The target was MshK, an MSHA biogenesis protein from Vibrionaceae, represented by this sequence: MGGSGGGYTPSGSNTECRRLEFQANLNSPQAAIAALNVGDLLPVVLQQRVVTVLHNGSPIGSITGPRIQRLVSCIENGYSYEAEVVFVSGGTCAVMVRCDE

The starting binder was an antibody Fv with these heavy and light variable domains: VH: QVQLVQSGAEVKKPGASVKVSCKASGYGFTEHAFHWVRQAPGQGLEWMGRINLKRGKTKYAPRLQDRVTMTRDTSTSTVYMELSSLRSEDTAVYYCARNDRKIDTMEYWGQGTTVTVSS VL: DVVMTQSPLSLPVTLGQPASISCKSSQSLLDSDGINLLNWFQQRPGQSPRRLIYEASNRDSGVPDRFSGSGSGTDFTLKISRVEAEDVGVYYCMQNLEDQATFGQGTRLEIK

Predicted starting complex, target first:
Amino acid sequence: MGGSGGGYTPSGSNTECRRLEFQANLNSPQAAIAALNVGDLLPVVLQQRVVTVLHNGSPIGSITGPRIQRLVSCIENGYSYEAEVVFVSGGTCAVMVRCDE
Amino acid sequence: QVQLVQSGAEVKKPGASVKVSCKASGYGFTEHAFHWVRQAPGQGLEWMGRINLKRGKTKYAPRLQDRVTMTRDTSTSTVYMELSSLRSEDTAVYYCARNDRKIDTMEYWGQGTTVTVSS
Amino acid sequence: DVVMTQSPLSLPVTLGQPASISCKSSQSLLDSDGINLLNWFQQRPGQSPRRLIYEASNRDSGVPDRFSGSGSGTDFTLKISRVEAEDVGVYYCMQNLEDQATFGQGTRLEIK
Repeated sequence: MGGSGGGYTPSGSNTECRRLEFQANLNSPQAAIAALNVGDLLPVVLQQRVVTVLHNGSPIGSITGPRIQRLVSCIENGYSYEAEVVFVSGGTCAVMVRCDE
Repeated sequence: QVQLVQSGAEVKKPGASVKVSCKASGYGFTEHAFHWVRQAPGQGLEWMGRINLKRGKTKYAPRLQDRVTMTRDTSTSTVYMELSSLRSEDTAVYYCARNDRKIDTMEYWGQGTTVTVSS
Repeated sequence: DVVMTQSPLSLPVTLGQPASISCKSSQSLLDSDGINLLNWFQQRPGQSPRRLIYEASNRDSGVPDRFSGSGSGTDFTLKISRVEAEDVGVYYCMQNLEDQATFGQGTRLEIK
């Protein structure tokens, strides 16, 4: 992402990306969530514009919701995010998504 | 409560470097970003930059970008600011401040460190 | 850079009287959620700065009711309804809209 082409520029409110924080349940959770503990910090990446949470380098679930368009935009503009496990039981895993910048 | 304790006053010659430390007490040191702000004698506040402590990522004021380096040591809960190629106009009190994650602005401030640059 | 301009730069005031400080930004400080990213700090003589007001109008914890902030977009005001001796100091506005935070020049409040 650069200034060329006019789509995404580095201008705009950067505090919106730094302050972006929300809880979400993982969609399409993988069986490997059973190995997670509350407090575990997991990388958040974009894979083909899907916000994907990784565990040991492998996708373990995805994030959707009302904040997702802003999150995608902020990641594309160079902000990094982490998912902290806040709940895991049965087939459900909830995370808190936070900017690590 | 949260306390930020900075290193002591420094006297430097032009062309030298200075490294100021800021030791934070309290829980969750790496969960915060820290700012450095300076104030020349009789002047206002000048933002120098911010460091995020979990990954060490920094953003610097463009005017200082070539001379400032901010680092941290998570094992000692300490942030550092180093300013190189010092000039007399760098004489100032240097403050560290912890960022409020929710509001994204300075919440707790250190006591300040006086740096005097003179020949 | 977002330029923050304060007026007046020096504000002598009589104890018990109101005080008003203006801060103007070179661009709107509204974010996409309609929040004004404008803050006020107080620096008492010989002390570190202290946050007074955030998001234009919210008092920080422990800040007396006599302090209030108002304004939107590019024009902001800090008011002290009744100045007390402990209010002596320099007041700074600051924007946190951009990656580079910038401060106003400061307004020195003194008791005359």

The site had two parts. A helical patch of the target, from Asn14 to Arg19 together with Arg70, faced mainly the light chain and heavy CDR-H3. Target Glu82 on a strand, and Asp100 and Glu101 at the chain's end, faced heavy CDR-H2. Binder residues are marked heavy or light, and numbering runs sequentially along each chain, without an antibody numbering scheme. All structures and outcomes were computed, and none was checked by experiment. Each trial was compared with the baseline, the best design up to that point.

The first trial, heavy I103N, left the prediction essentially unchanged, and the starting design remained the baseline. Isoleucine at this CDR-H3 position only grazed target Arg19, as did asparagine. With so little contact, the choice between a hydrophobic and a polar side chain seemed to matter little.

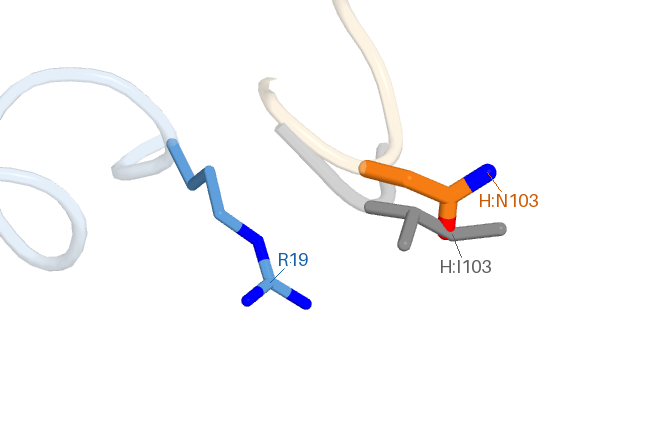
Heavy I103N is shown with the old side chain in gray, the new one in orange and target Arg19 in blue. Dashes in these pictures mark polar contacts in a single prediction; a bond that most other predictions lack is treated as absent in the text.

Light D33F came out behind in the prediction and was dropped. The CDR-L1 aspartate had formed a salt bridge with target Arg70, whereas the phenylalanine variant could not be placed reliably on the target. Lost charge pairing, added bulk or both may have been responsible.

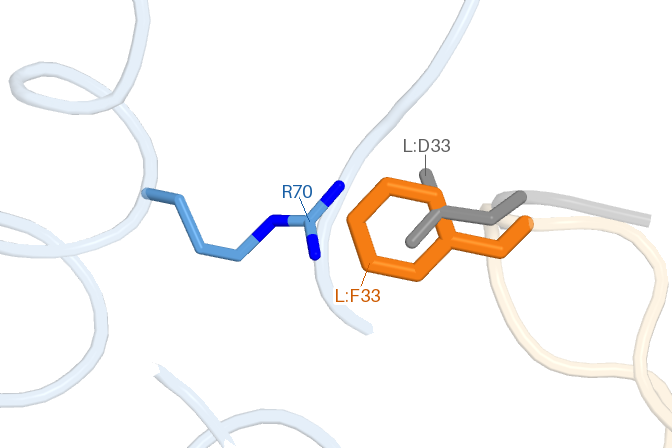
Light D33F is shown with target Arg70.

With light N96E, the modelled interaction got much weaker, so asparagine stayed. In CDR-L3 it had only brushed target Thr15 and Arg18, and glutamate gave no dependable binding geometry. Those faint contacts did not explain so large a loss, though a longer, charged side chain may have fitted poorly within the loop. A nearby arginine was no guarantee that an acid would help.

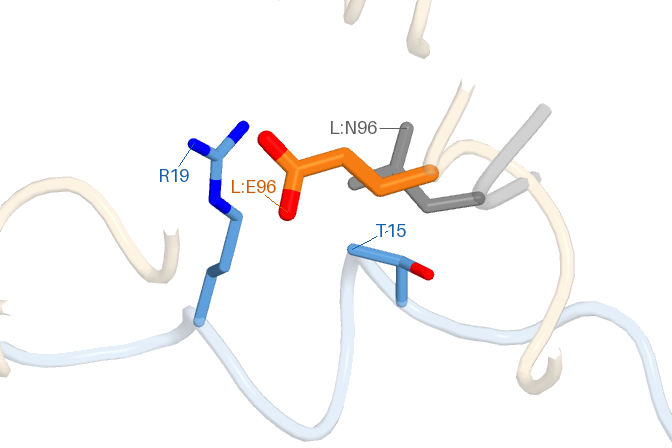
Light N96E appears with target Thr15 and Arg19.

Heavy R55Y was predicted to be tolerated, with no gain, and was not kept. The CDR-H2 arginine had paired with target Glu82 and rested against target Asp100. Tyrosine preserved the packing but gave up the salt bridge, which suggested that this particular charge pair was dispensable.

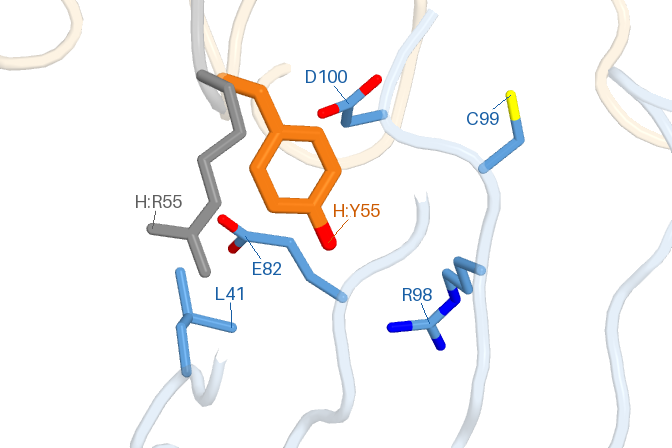
Heavy R55Y is shown with target Leu41, Glu82, Arg98, Cys99 and Asp100, with the old binder superimposed on the new pose.

Heavy N52G came out ahead in the prediction and became the baseline. Asparagine in CDR-H2 had lain against target Asp100 and Glu101, while glycine hardly reached Glu101. Meanwhile, heavy Arg55 exchanged its salt bridge to target Glu82 for a hydrogen bond to target Ser80, and light Asp99 gained a hydrogen bond to target Asn14. Glycine lacks a side chain and allows unusual backbone angles, so it may have let the loop settle more comfortably around the target's tail.

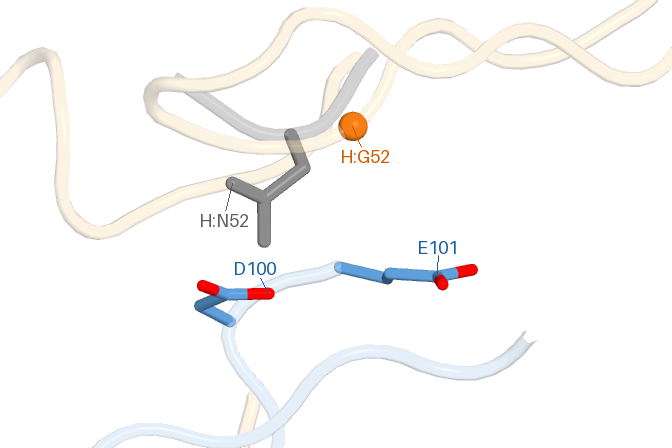
Heavy N52G is shown with target Asp100 and Glu101.

Heavy T105S made no appreciable difference to the prediction and was left out. Neither threonine nor the smaller serine kept a lasting contact with the target from this CDR-H3 position. The hydrogen bond between heavy Arg55 and target Ser80 disappeared without evident cost.

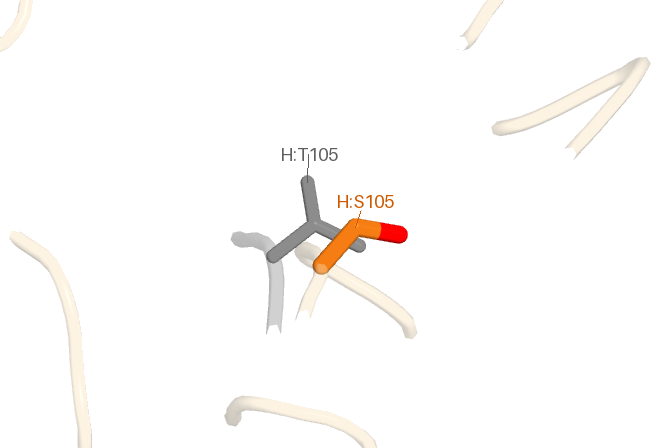
Heavy T105S is shown with no target residue near enough to draw.

Heavy K102W was predicted to be severely damaging and was discarded. The CDR-H3 lysine had hydrogen-bonded to target Arg19 through its backbone, and with tryptophan the placement of the binder became uncertain. Since tryptophan has the same backbone atoms, its large ring or the missing positive charge was the likelier cause.

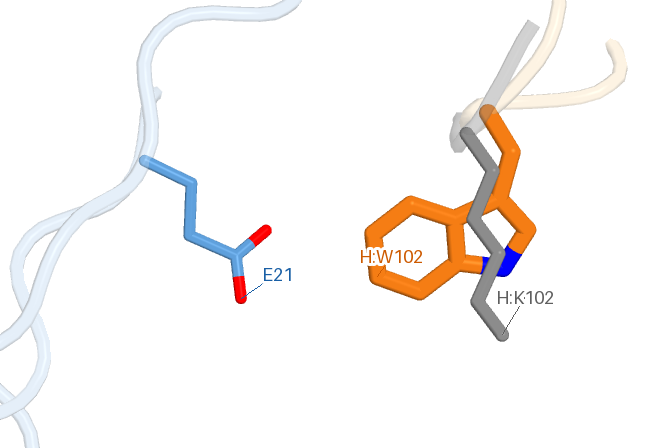
Heavy K102W appears with target Glu21.

With light L37N, the modelled interaction got stronger, and the substitution joined the baseline. Leucine in CDR-L1 had leaned on target Thr15, whereas asparagine hydrogen-bonded to target Arg19. That arginine also changed partners, losing light Glu55 and the backbone of heavy Lys102 and gaining a salt bridge with light Asp31. Across the site, heavy Leu53 gained a backbone hydrogen bond with target Asp100, and heavy Lys54 met target Leu41. A small amide plausibly suited the polar patch better, although the benefit could have come from the wider rearrangement.

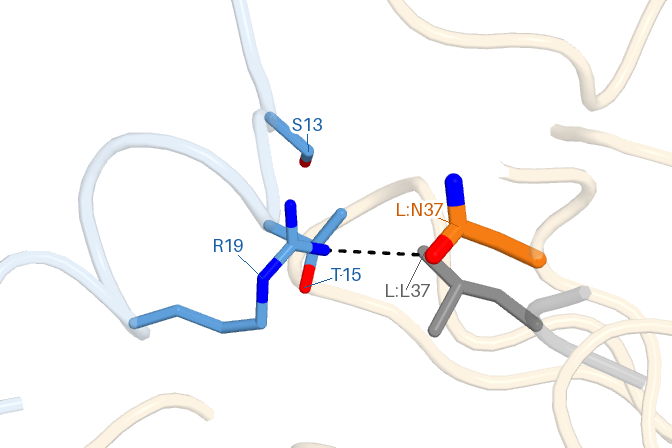
Light L37N is shown with target Ser13, Thr15 and Arg19.

Light Q100P was predicted to be advantageous and was carried forward. Neither residue at this CDR-L3 position touched the target consistently, so direct contacts did not explain the gain. Proline restricts the backbone and may have steadied the loop. Among the distant changes, heavy Lys54 traded packing against target Leu41 for a salt bridge with target Glu82, heavy Leu53 came to rest on target Glu101, and heavy Arg101 lost its salt bridge with target Glu21.

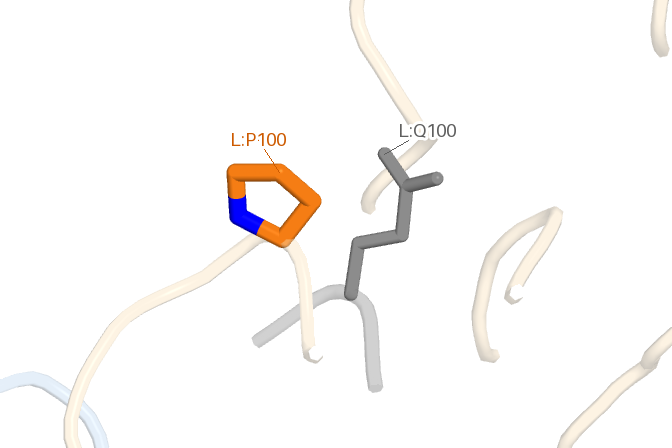
Light Q100P is shown with no target residue within drawing distance.

Heavy A33K fell far behind in the prediction, and alanine was retained. The CDR-H1 alanine had scarcely met target Glu101. Lysine pressed against it and hydrogen-bonded to the backbone of target Cys99 and Glu101, but the binder shifted. Heavy Leu53, Lys54 and Arg55 lost their respective contacts with target Glu101, Glu82 and Ser80. The long side chain apparently made its new bonds at the price of displacing CDR-H2.

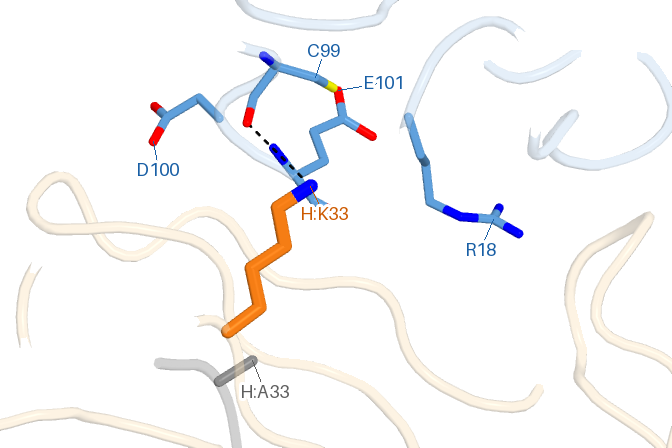
Heavy A33K appears with target Arg18, Cys99, Asp100 and Glu101.

Light N37Q weakened the modelled interaction and was set aside. In the current baseline, the asparagine lay only in marginal contact with target Thr15 and Arg19. Glutamine, longer by one methylene, packed against Thr15, while light Ser32 lost its hydrogen bond to target Arg70 and light Asp33 gained a salt bridge with target Arg67. Both leucine and glutamine had pressed on target Thr15 and fared worse than asparagine, which hinted that compactness mattered here.

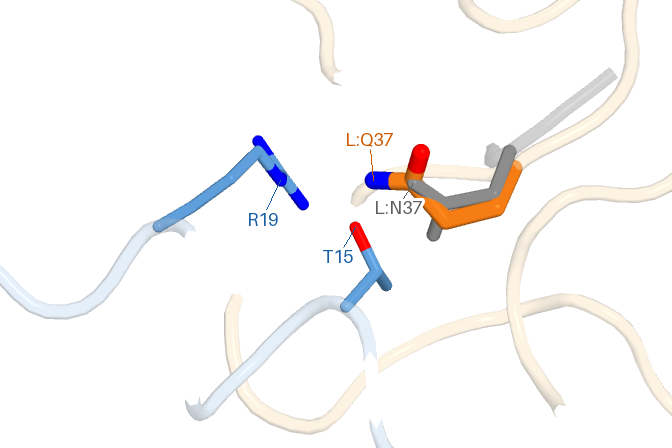
Light N37Q is shown with target Thr15 and Arg19.

Light D99T was predicted to be damaging and was not adopted. The CDR-L3 aspartate had packed against target Asn14 and formed a salt bridge with target Arg18. Threonine preserved a backbone hydrogen bond to Asn14, but lost the packing and offered Arg18 only a neutral hydrogen bond. That was probably a poor replacement for a carboxylate, although heavy chain contacts also changed.

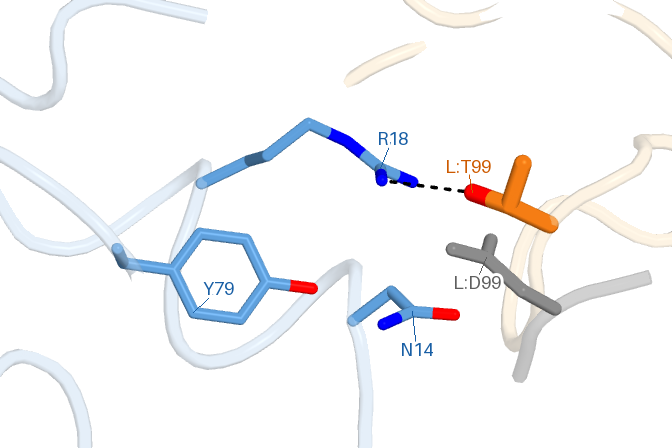
Light D99T is shown with target Asn14, Arg18 and Tyr79.

Light E98Q came out level in the prediction, leaving the baseline as it was. Glutamate and glutamine both rested against target Ser13. Unlike its CDR-L3 neighbour light Asp99, this acid had no salt bridge to the target, which may explain why an amide of similar shape served equally well.

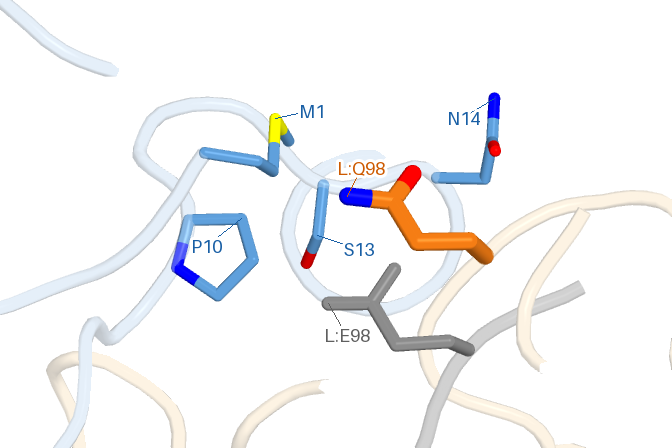
Light E98Q appears with target Met1, Pro10, Ser13 and Asn14.

Heavy L53I was predicted to be tolerated but brought no advantage, so leucine stayed. Both isomers lay against target Asp100 and Glu101. Isoleucine added a hydrogen bond between its backbone and that of Glu101, while heavy Arg55 lost its bond to target Ser80. Either branched shape seemed adequate for this CDR-H2 packing.

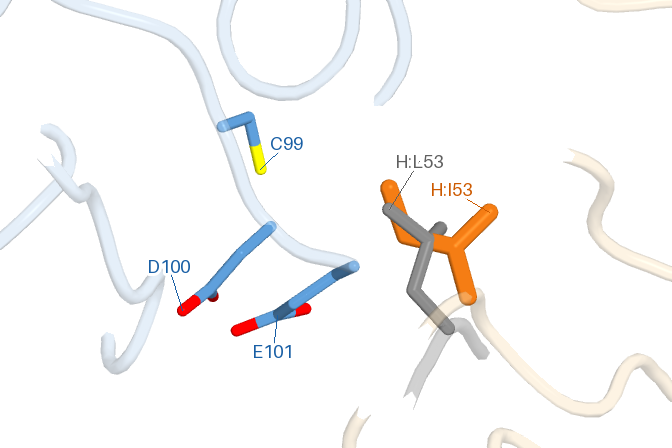
Heavy L53I is shown with target Cys99, Asp100 and Glu101.

With light D31Q, the modelled interaction got weaker, and aspartate was kept. In CDR-L1 it had sat close to the like-charged target Glu16 while forming a salt bridge with target Arg19. Glutamine removed that repulsion and still packed against Glu16, but reduced the salt bridge to a hydrogen bond. Heavy chain contacts with target Glu82, Cys99 and Glu101 were also lost. The attraction to Arg19 appeared to outweigh the cost of a neighbouring acid.

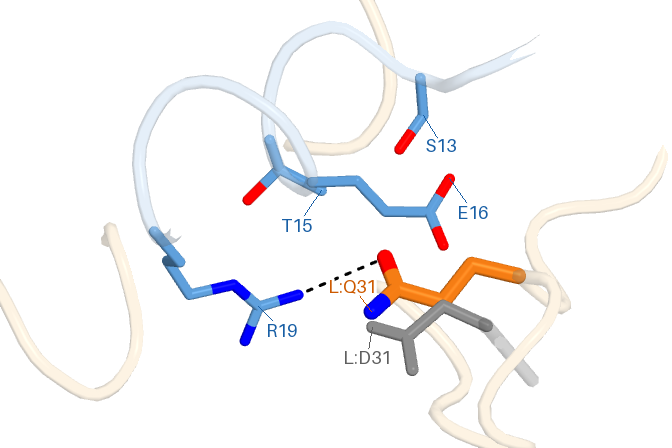
Light D31Q is shown with target Ser13, Thr15, Glu16 and Arg19.

Heavy R55K left the modelled interaction about as strong as before and was not carried forward. Lysine kept the arginine's hydrogen bond to target Ser80 and added packing and a salt bridge with target Asp100. However, heavy Leu53 lost its packing against the target's tail, and heavy Arg50 lost its hydrogen bond to the backbone of target Glu101. The gains and losses may have cancelled.

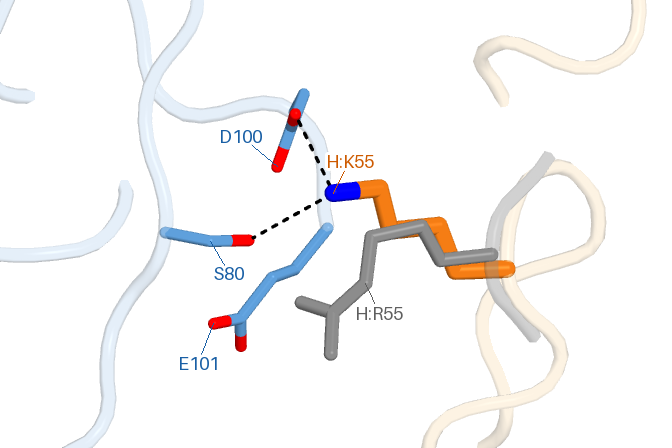
Heavy R55K appears with target Ser80, Asp100 and Glu101.

The best design overall combined heavy N52G with light L37N/Q100P. It came out far ahead of the start in the prediction, with a confidently modelled interface.

Its sequence was: VH: QVQLVQSGAEVKKPGASVKVSCKASGYGFTEHAFHWVRQAPGQGLEWMGRIGLKRGKTKYAPRLQDRVTMTRDTSTSTVYMELSSLRSEDTAVYYCARNDRKIDTMEYWGQGTTVTVSS VL: DVVMTQSPLSLPVTLGQPASISCKSSQSLLDSDGINNLNWFQQRPGQSPRRLIYEASNRDSGVPDRFSGSGSGTDFTLKISRVEAEDVGVYYCMQNLEDPATFGQGTRLEIK

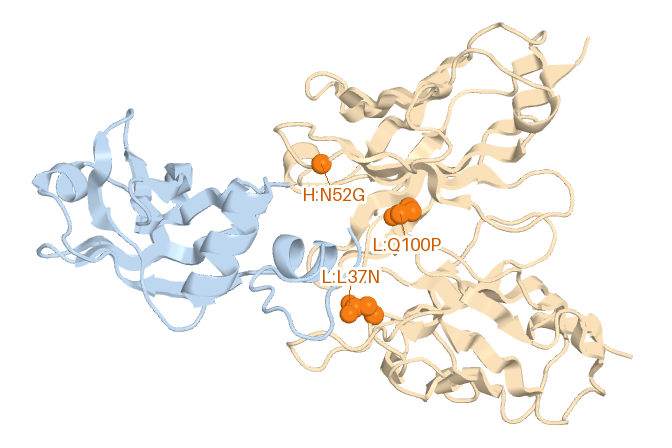
The whole final complex is shown with the target in pale blue, the binder in pale orange and the side chains that differ from the start as orange spheres.

Against this target, the predictions favored aspartates facing the helical arginines: light Asp31 for target Arg19, light Asp33 for target Arg70 and light Asp99 for target Arg18. Heavy Asp104, light Ser32 and light Leu97 also engaged this patch, though they were never varied. At the other part of the site, heavy position 53 accepted either leucine or isoleucine, and heavy position 55 accepted arginine, lysine or tyrosine. Heavy Lys54 and Lys57, also untested, paired with target Glu82 and Glu101.

Around these contacts, the predictions preferred glycine at heavy 52, a compact asparagine at light 37 and proline at light 100. They disfavored neutralizing the light chain's paired aspartates, and they most strongly disfavored the larger side chains tried at heavy Ala33, heavy Lys102 and light Asn96, even where a new charge looked complementary to the target.